# Minibinder variants against an Apea-like HEPN domain-containing protein

The target is the Apea-like HEPN domain-containing protein of Bartonella apis, possibly a single domain of it.

Target sequence: MLAHINEPGLRTRLKSYWDIFCEELNDTFPAIKKNDIINKLVETRNYYAHRPDKSENVLTGYELLRAVNIVKMISHLAILKKIGVDTKGIGKIMKKERFIY

Starting binder sequence: MFKKLIKKIKKSIDKDILDLLFLEIYFILIKIAEKTKRSISGKLIEKSVKKLAKFLKKLKNKDDDDDEEFVKIIFKAIN

Here is the predicted structure of the unmutated complex.
């Protein structure tokens, strides 16, 4: 289901999805860098799953809320792509409608 | 919702999409745990997500009138 903490599947999978939806994600989150956010997503999940020392990459507060919205956007775009909807330009529409912040 | 569209949506929700939806739910539960108290462990969060995963896999594998229920549950989970 979800990858274990020591399995590279989560990081690799998130990188793959980011590459697929790079344009849409950059439209919605222009200040976010791919490798930085993916590291933070992985370390945040690992922190709550295994409680290692809390690093500065563990997301809290607003950044954690933004992480929820990033993962939500990826999942929704993946569904839309699978059913045949053109996803280009949707990132700006999602941000404008406050669906994802 | 038209049966044809519901069937197409159910067909598009494969293992990779389910994994993404479960990751989304995982982060939602982390955010809730942060807001309420940090003592709720990631083990409890992961256990809750695994239970949901087993239930949705059962619904997805039913090839009967439950297609509408499966799609409805998925969209509820991601909203």
């Amino acid at each position: 289901m979800l990858a274990h903490i020591n399995e590279p599947g989560l990081r690799t999978r998130l990188k793959s999805y980011w590459d697929i939806f790079c344009e849409e994600l950059n439209d919605t989150f222009p200040a976010i860098k791919k490798n930085d956010i993916i590291n933070k997503l992985v370390e945040t999940r690992n922190y709550y799953a295994h409680r290692p020392d809390k690093s500065e990459n563990v997301l809290t507060g607003y950044e954690l809320l933004r992480a929820v919205n990033i993962v939500k956007m990826i999942s929704h775009l993946a569904i839309l792509k699978k059913i045949g909807v053109d996803t280009k330009g949707i990132g700006k529409i999602m941000k404008k409608e406050r669906f994802i912040y | 919702m038209f049966k044809k569209l519901i069937k197409k949506i159910k067909k598009s929700i494969d293992k990779d999409i389910l994994d993404l939806l479960f990751l989304e739910i995982y982060f939602i539960l982390i955010k809730i745990a942060e807001k309420t108290k940090r003592s709720i462990s990631g083990k409890l969060i992961e256990k809750s997500v695994k239970k949901l995963a087993k239930f949705l896999k059962k619904l997805k594998n039913k090839d009967d009138d439950d297609d509408e229920e499966f799609v409805k549950i998925i969209f509820k989970a991601i909203n």

Every structure and outcome here was computed, and none was measured.

## 1. Phe27Leu and Gly42Pro

Binder Phe27 lay against target Leu41, Thr44, Arg45 and Leu64, while binder Gly42 formed a backbone hydrogen bond with target Tyr48. With leucine and proline in their places, predicted binding was weaker. The complex could not be modelled reliably, leaving the cause unclear.

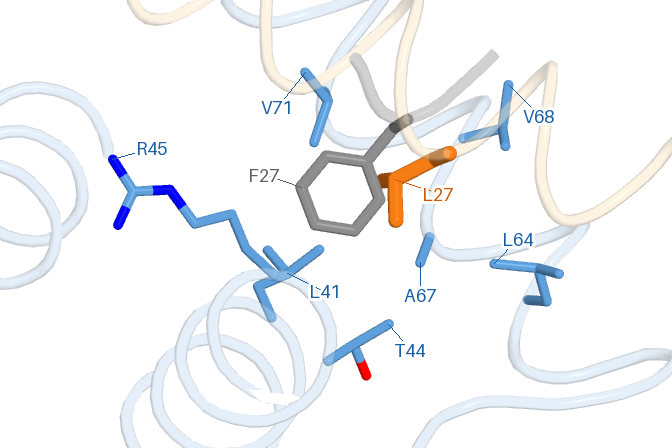
Phe27Leu near target Leu41, Thr44 and Leu64, with the old side chain gray, the new one orange and target residues blue. Only one of the repeated predictions is pictured each time, with dashes for its possible hydrogen bonds; some don't hold up in repeat predictions, and the text doesn't count them.

## 2. Ile78Leu

Ile78, in the binder's fourth helix, rested on target His76. Leucine left predicted binding about the same. It added a backbone hydrogen bond to His76 and reached target Ile79, but the similar side chains seemed interchangeable.

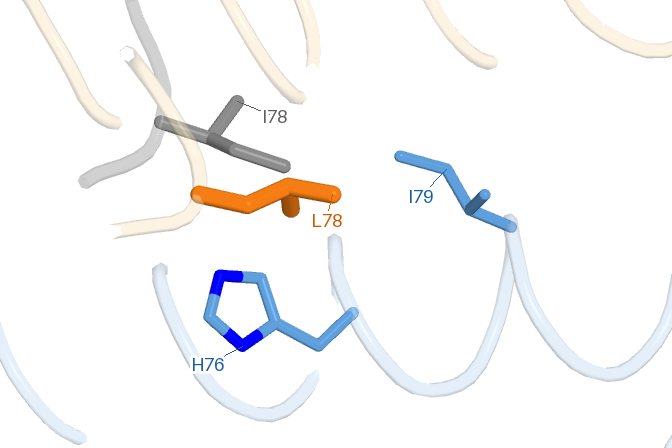
Ile78Leu beside target His76 and Ile79.

## 3. Glu24Leu

Glu24, in the binder's second helix, touched target Val71 and Lys72 and hydrogen-bonded to Ser75. Changing it to leucine was expected to help, and this variant became the current lead. Leu24 gave up the hydrogen bond but kept the packing. Valine and lysine's hydrocarbon stem probably suited a nonpolar neighbor better than a carboxylate, which is costly to strip of water.

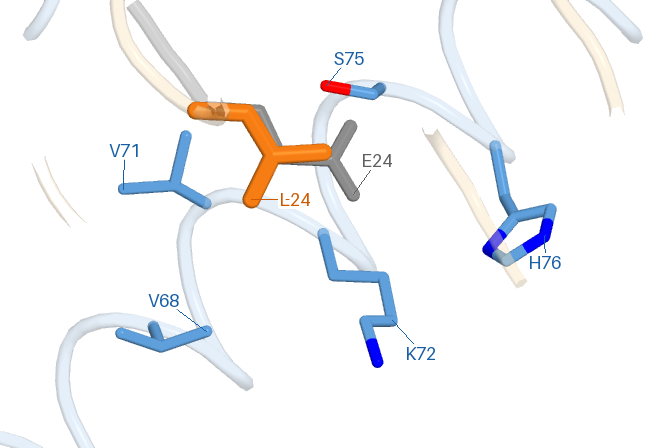
Glu24Leu among target Val71, Lys72 and Ser75.

## 4. Glu46Ser and Ile78Leu

Glu46, in the binder's third helix, now only grazed target Arg45, and binder Ile78 met target His76 through packing and a backbone hydrogen bond. Replacing both made no appreciable predicted difference. Ser46 brushed target Ala49 and Leu78 lay on Ser75 and His76, apparently an even trade.

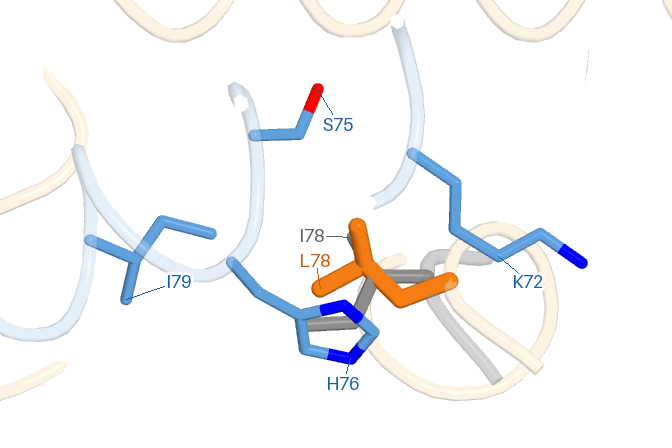
Ile78Leu near target Ser75 and His76.

## 5. Phe27Leu and Gly42Pro

This pair returned on the binder carrying Leu24, where Phe27 touched target Leu41, Thr44 and Leu64 and Gly42 still bonded to the backbone of target Tyr48. Predicted binding was stronger, making this the current lead.

Leu27 sat among target Leu41, Leu64, Val68 and Val71, an aliphatic patch that plausibly favored a branched side chain. Pro42, which cannot donate a backbone hydrogen bond, leaned on target Tyr48 and Arg51. Only Leu24 separated this variant from the first, so the pair's effect apparently depended on it.

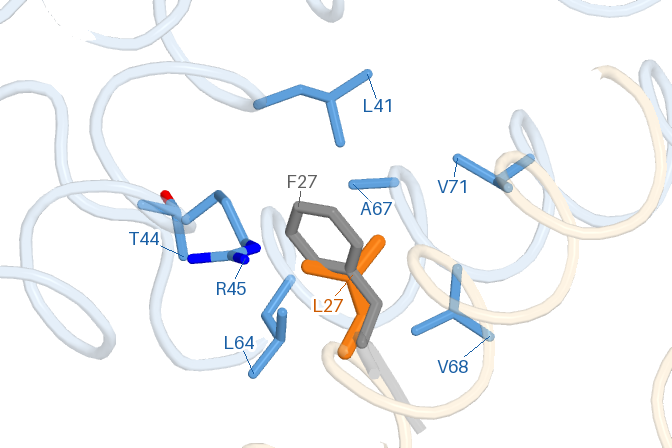
Phe27Leu amid target Leu41, Leu64, Val68 and Val71.

## 6. Ser12Ile

Ser12, in the binder's first helix, contacted target Lys82. Isoleucine was expected to hurt. It also reached target Ile83, but binder Lys8 lost its packing and hydrogen bond there, and binder Ile13 left target Ile79. The added bulk may have displaced its neighbors.

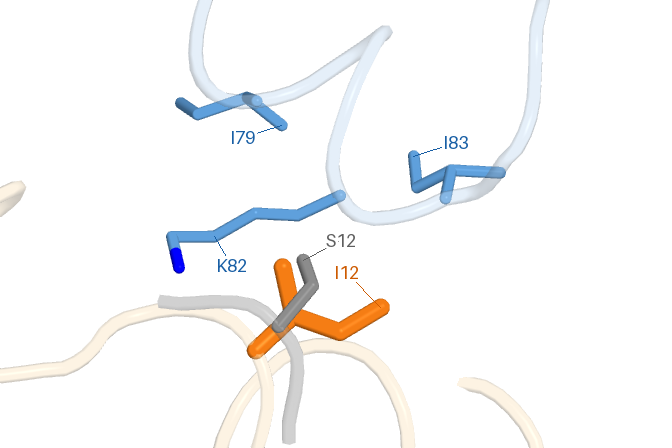
Ser12Ile near target Ile79, Lys82 and Ile83.

## 7. Asp14Leu and Leu21Asp

Asp14, in a binder loop, formed a salt bridge with target Lys82, while binder Leu21 skimmed target Ser75. Predicted binding became much weaker. No trustworthy arrangement emerged, so removing the charge partner and putting an acid into the second helix both remained possible causes.

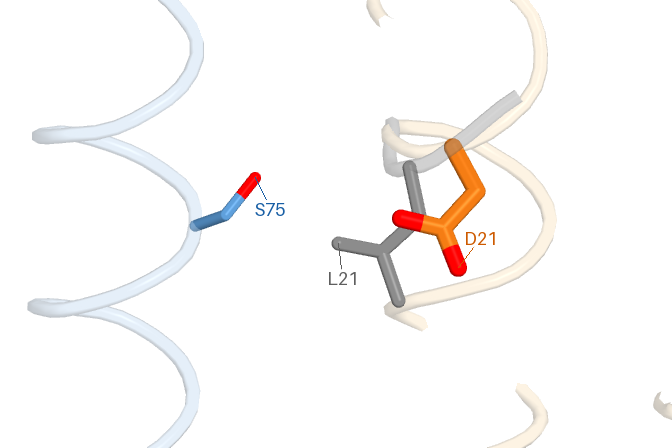
Leu21Asp beside target Ser75.

## 8. Leu24Ala

Binder Leu24 spanned target Val68, Val71 and Lys72. Trimming it to alanine weakened predicted binding. Ala24 reached only Val71, and binder Leu27 lost target Leu41, suggesting that this site needed nonpolar volume as well as the absence of charge.

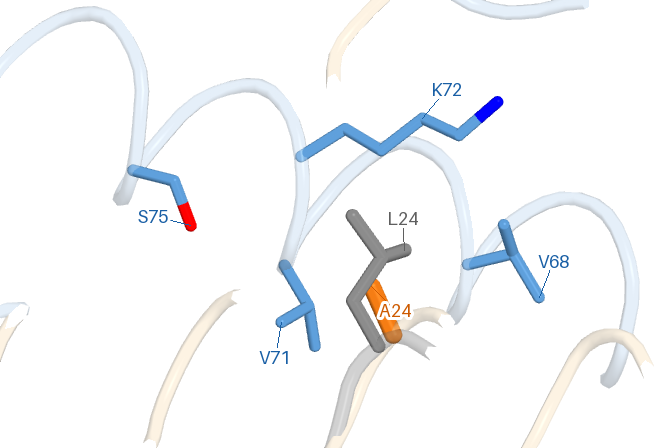
Leu24Ala facing target Val68, Val71 and Lys72.

## 9. Ile17Phe

Ile17, early in the binder's second helix, covered target Ala78 and Ile79. Phenylalanine was predicted to bind about equally well. It added packing against target Ser75 and a backbone hydrogen bond to target Tyr17, so the site seemed to tolerate a ring without rewarding it.

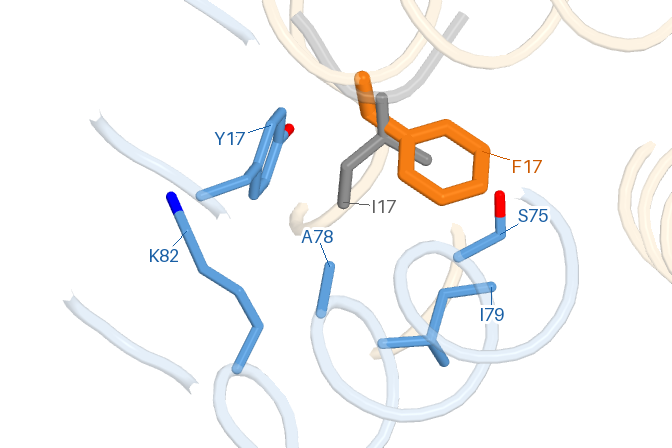
Ile17Phe near target Tyr17, Ser75, Ala78 and Ile79.

## 10. Asp19Glu and Glu46Ser

Binder Asp19 formed a salt bridge with target Arg13, and binder Glu46 brushed target Ala49. Together the changes strengthened predicted binding and became part of the current lead. Glu19 lay against Arg13 without the salt bridge, while Ser46 grazed target Tyr48 and Ala49. These contacts did not explain the gain, although glutamate generally favors helices more than aspartate does.

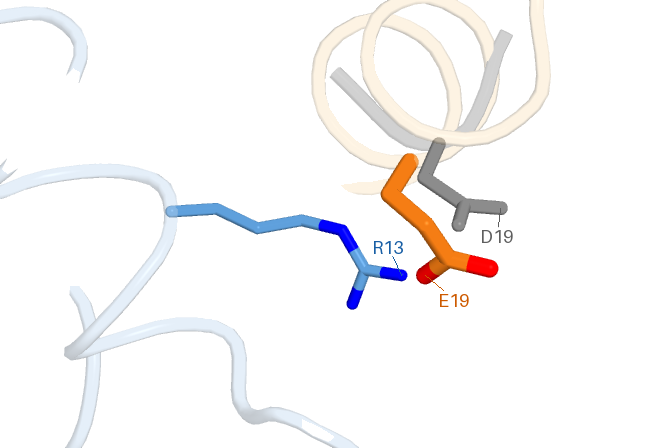
Asp19Glu beside target Arg13.

## 11. Leu24Trp and Tyr26Val

Binder Leu24 touched target Val68, Val71 and Lys72, and binder Tyr26 covered target Arg45, Tyr48 and Ala49. The pair was expected to hurt greatly. Trp24 additionally reached target His76 and hydrogen-bonded to the Val68 backbone, but Val26 made no lasting contact. Crowding at position 24, a gap at position 26, or both could have been responsible.

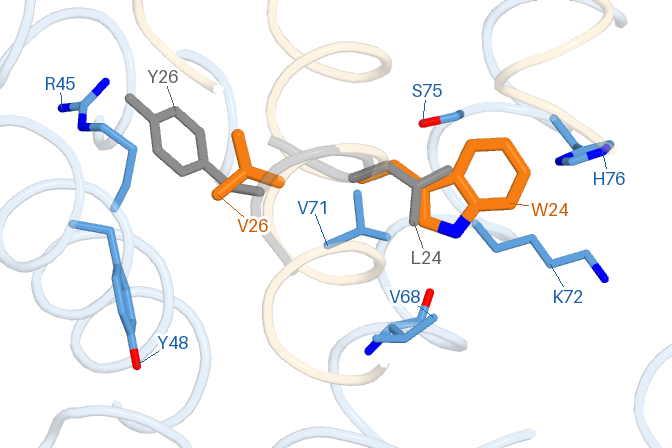
Leu24Trp and Tyr26Val with target Arg45, Tyr48, Val68, Val71 and Lys72.

## 12. Ile13Leu and Leu20Val

Binder Ile13 rested on target Ile79, and binder Leu20 on target Tyr17 and Ile74. This variant had far weaker predicted binding. Leu13 kept its partner, whereas Val20 retained only Tyr17. Valine may have underfilled this hydrophobic site, though the changes were not tested separately.

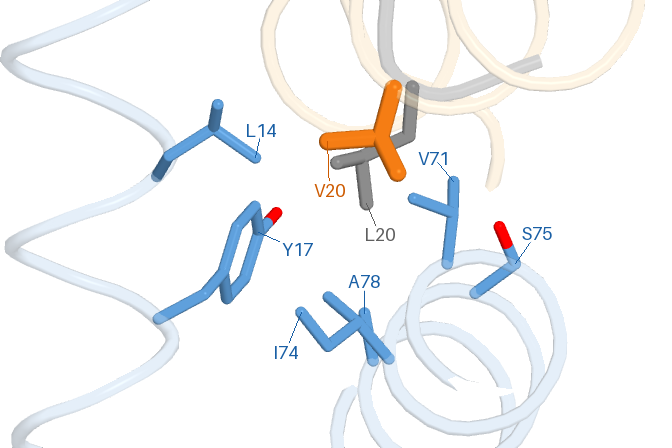
Leu20Val near target Leu14, Tyr17 and Ile74.

## 13. Leu27Phe

Binder Leu27 nestled among target Leu41, Leu64, Ala67, Val68 and Val71. Restoring phenylalanine weakened predicted binding sharply. The ring touched Leu41, Thr44 and Leu64 but missed the alanine and valines, and binder Asp16 and Glu19 lost target Arg13. This isolated change showed a preference for leucine in this setting, probably because of its shape.

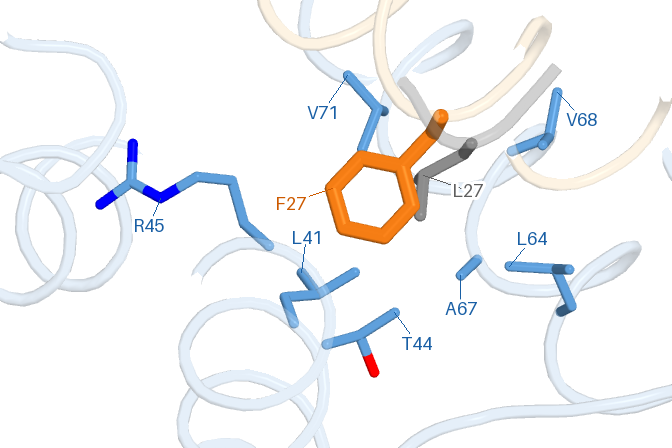
Leu27Phe among target Leu41, Thr44, Leu64, Val68 and Val71.

## 14. Leu20Ile, Tyr26Met and Ile78Leu

Binder Leu20 contacted target Tyr17 and Ile74, binder Tyr26 covered target Arg45, Tyr48 and Ala49, and binder Ile78 met target Ser75 and His76. Stronger predicted binding made this combination the current lead.

Ile20 lay against target Leu14 and Tyr17, Met26 kept Arg45 and Tyr48, and Leu78 kept His76. Binder Lys15 also gained a salt bridge with target Glu7. The fit may have improved overall, but no single change could be credited. Since Ile20 also left Ile74, that contact appeared dispensable.

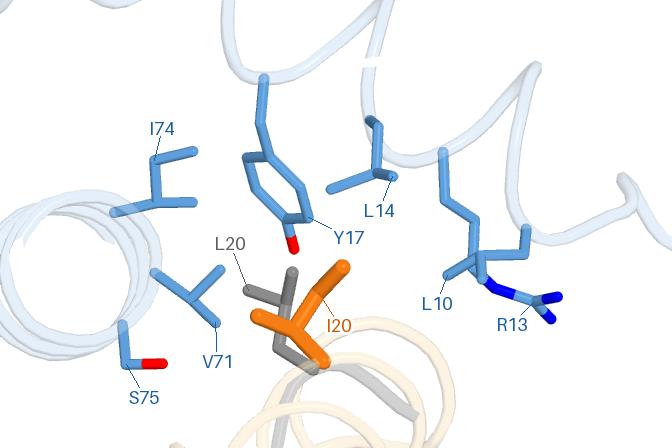
Leu20Ile near target Leu14, Tyr17 and Ile74.

## 15. Ile28Lys and Lys31Tyr

In the binder's second helix, Ile28 grazed target Val68 and Lys31 lay on target Leu64. The pair was expected to help and joined the current lead. Lys28 remained peripheral, while Tyr31 covered both Leu64 and Leu65. A ring plausibly suited those leucines, and lysine a more exposed position, but their contributions were not separated.

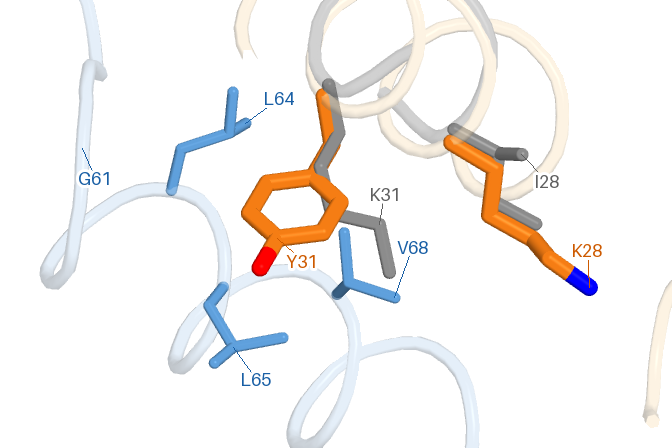
Lys31Tyr and Ile28Lys beside target Leu64, Leu65 and Val68.

## 16. Leu21Ala and Leu24Phe

Binder Leu21 lightly touched target Ser75, and binder Leu24 lay across target Val68, Val71 and Lys72. Predicted binding weakened. Ala21 had no persistent partner, Phe24 reached nothing new, and binder Asn79 lost its backbone hydrogen bond to Lys72. The ring may have fitted less well, or Leu21 may have supported the binder's fold.

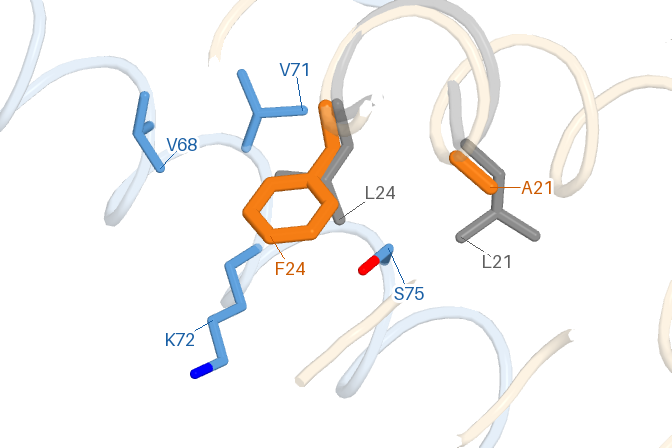
Leu24Phe and Leu21Ala near target Val68, Val71, Lys72 and Ser75.

## 17. Leu21His and Leu78Lys

Binder Leu21 sat at the edge of target Ser75, while binder Leu78 covered target Ser75, His76 and Ile79. These changes were expected to hurt badly. His21 still brushed Ser75, but Lys78 held no stable contact, and binder Asn79 lost its bond to target Lys72. Trading hydrophobic packing for a charge was a likely cause, though His21 could have contributed.

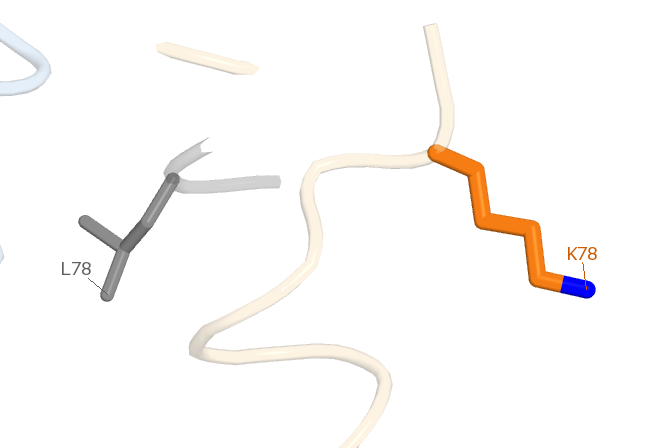
Leu78Lys with the old binder laid onto the new pose and no target residue near enough to draw.

## 18. Tyr31Met

Binder Tyr31 lay over target Leu64 and Leu65. With methionine, predicted binding was essentially unchanged. Met31 kept both leucines and reached target Val68, suggesting that nonpolar coverage mattered more than aromaticity.

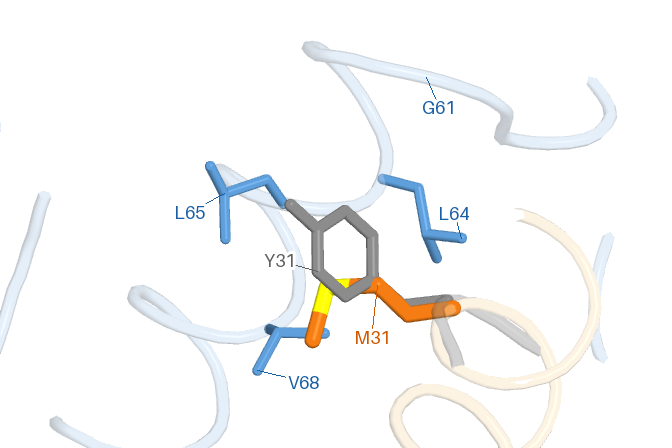
Tyr31Met beside target Leu64, Leu65 and Val68.

## 19. Lys28Ile and Ser46Asn

Binder Lys28 skimmed target Val68, and binder Ser46 skimmed target Tyr48 and Ala49. The variant was predicted to bind more weakly. Ile28 stayed marginal, Asn46 pressed closer to Tyr48 and Ala49, and binder Leu78 lost target Ser75. The contacts offered no clear explanation.

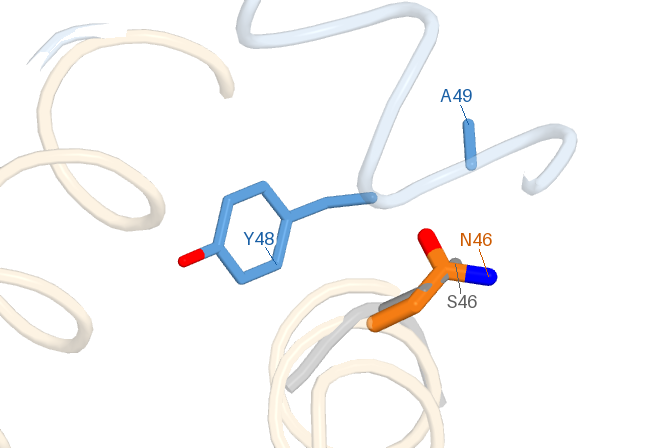
Ser46Asn beside target Tyr48 and Ala49.

## The final design

Variant 15 was the best overall, with a confidently modelled interface and much stronger predicted binding than the start. It carried Asp19Glu, Leu20Ile, Glu24Leu, Tyr26Met, Phe27Leu, Ile28Lys, Lys31Tyr, Gly42Pro, Glu46Ser and Ile78Leu.

Final binder sequence: MFKKLIKKIKKSIDKDILEILFLLIMLKLIYIAEKTKRSISPKLISKSVKKLAKFLKKLKNKDDDDDEEFVKIIFKALN

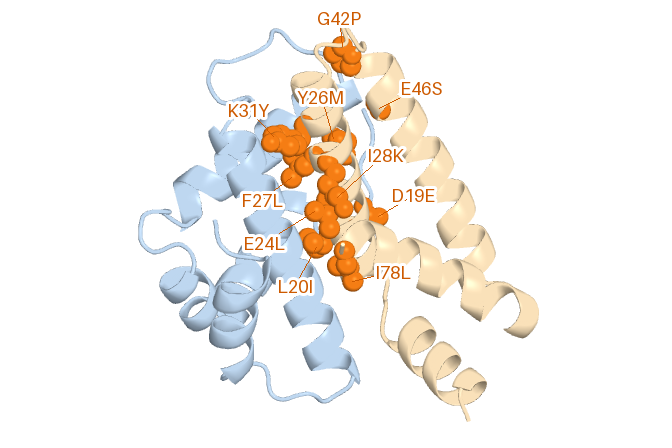
The final complex, with the target pale blue, the binder pale orange and side chains differing from the start as orange spheres.

## What the target wants from a binder

The predictions favored a nonpolar face along the binder's second helix. The clearest preferences were leucine at position 24, against target Val68, Val71 and Lys72, and leucine at position 27, among target Leu41, Leu64, Val68 and Val71. Binder Ile20 and Leu23 extended this face toward target Leu14, and Met26 covered target Arg45. Binder position 17 accepted isoleucine or phenylalanine, position 31 tyrosine or methionine, and position 78 isoleucine or leucine.

Around this core, the best model placed binder Pro42 on target Tyr48 and paired binder Asp14, Lys15 and Asp16 with target Lys82, Glu7 and Arg13, respectively.

The predictions disfavored glutamate or alanine at binder position 24, isoleucine at 12 and, once Leu24 and Pro42 were present, phenylalanine at 27. Evidence from paired changes also cautioned against aromatic rings at 24, valine at 20 or 26, lysine at 78, and replacing Asp14 or Leu21.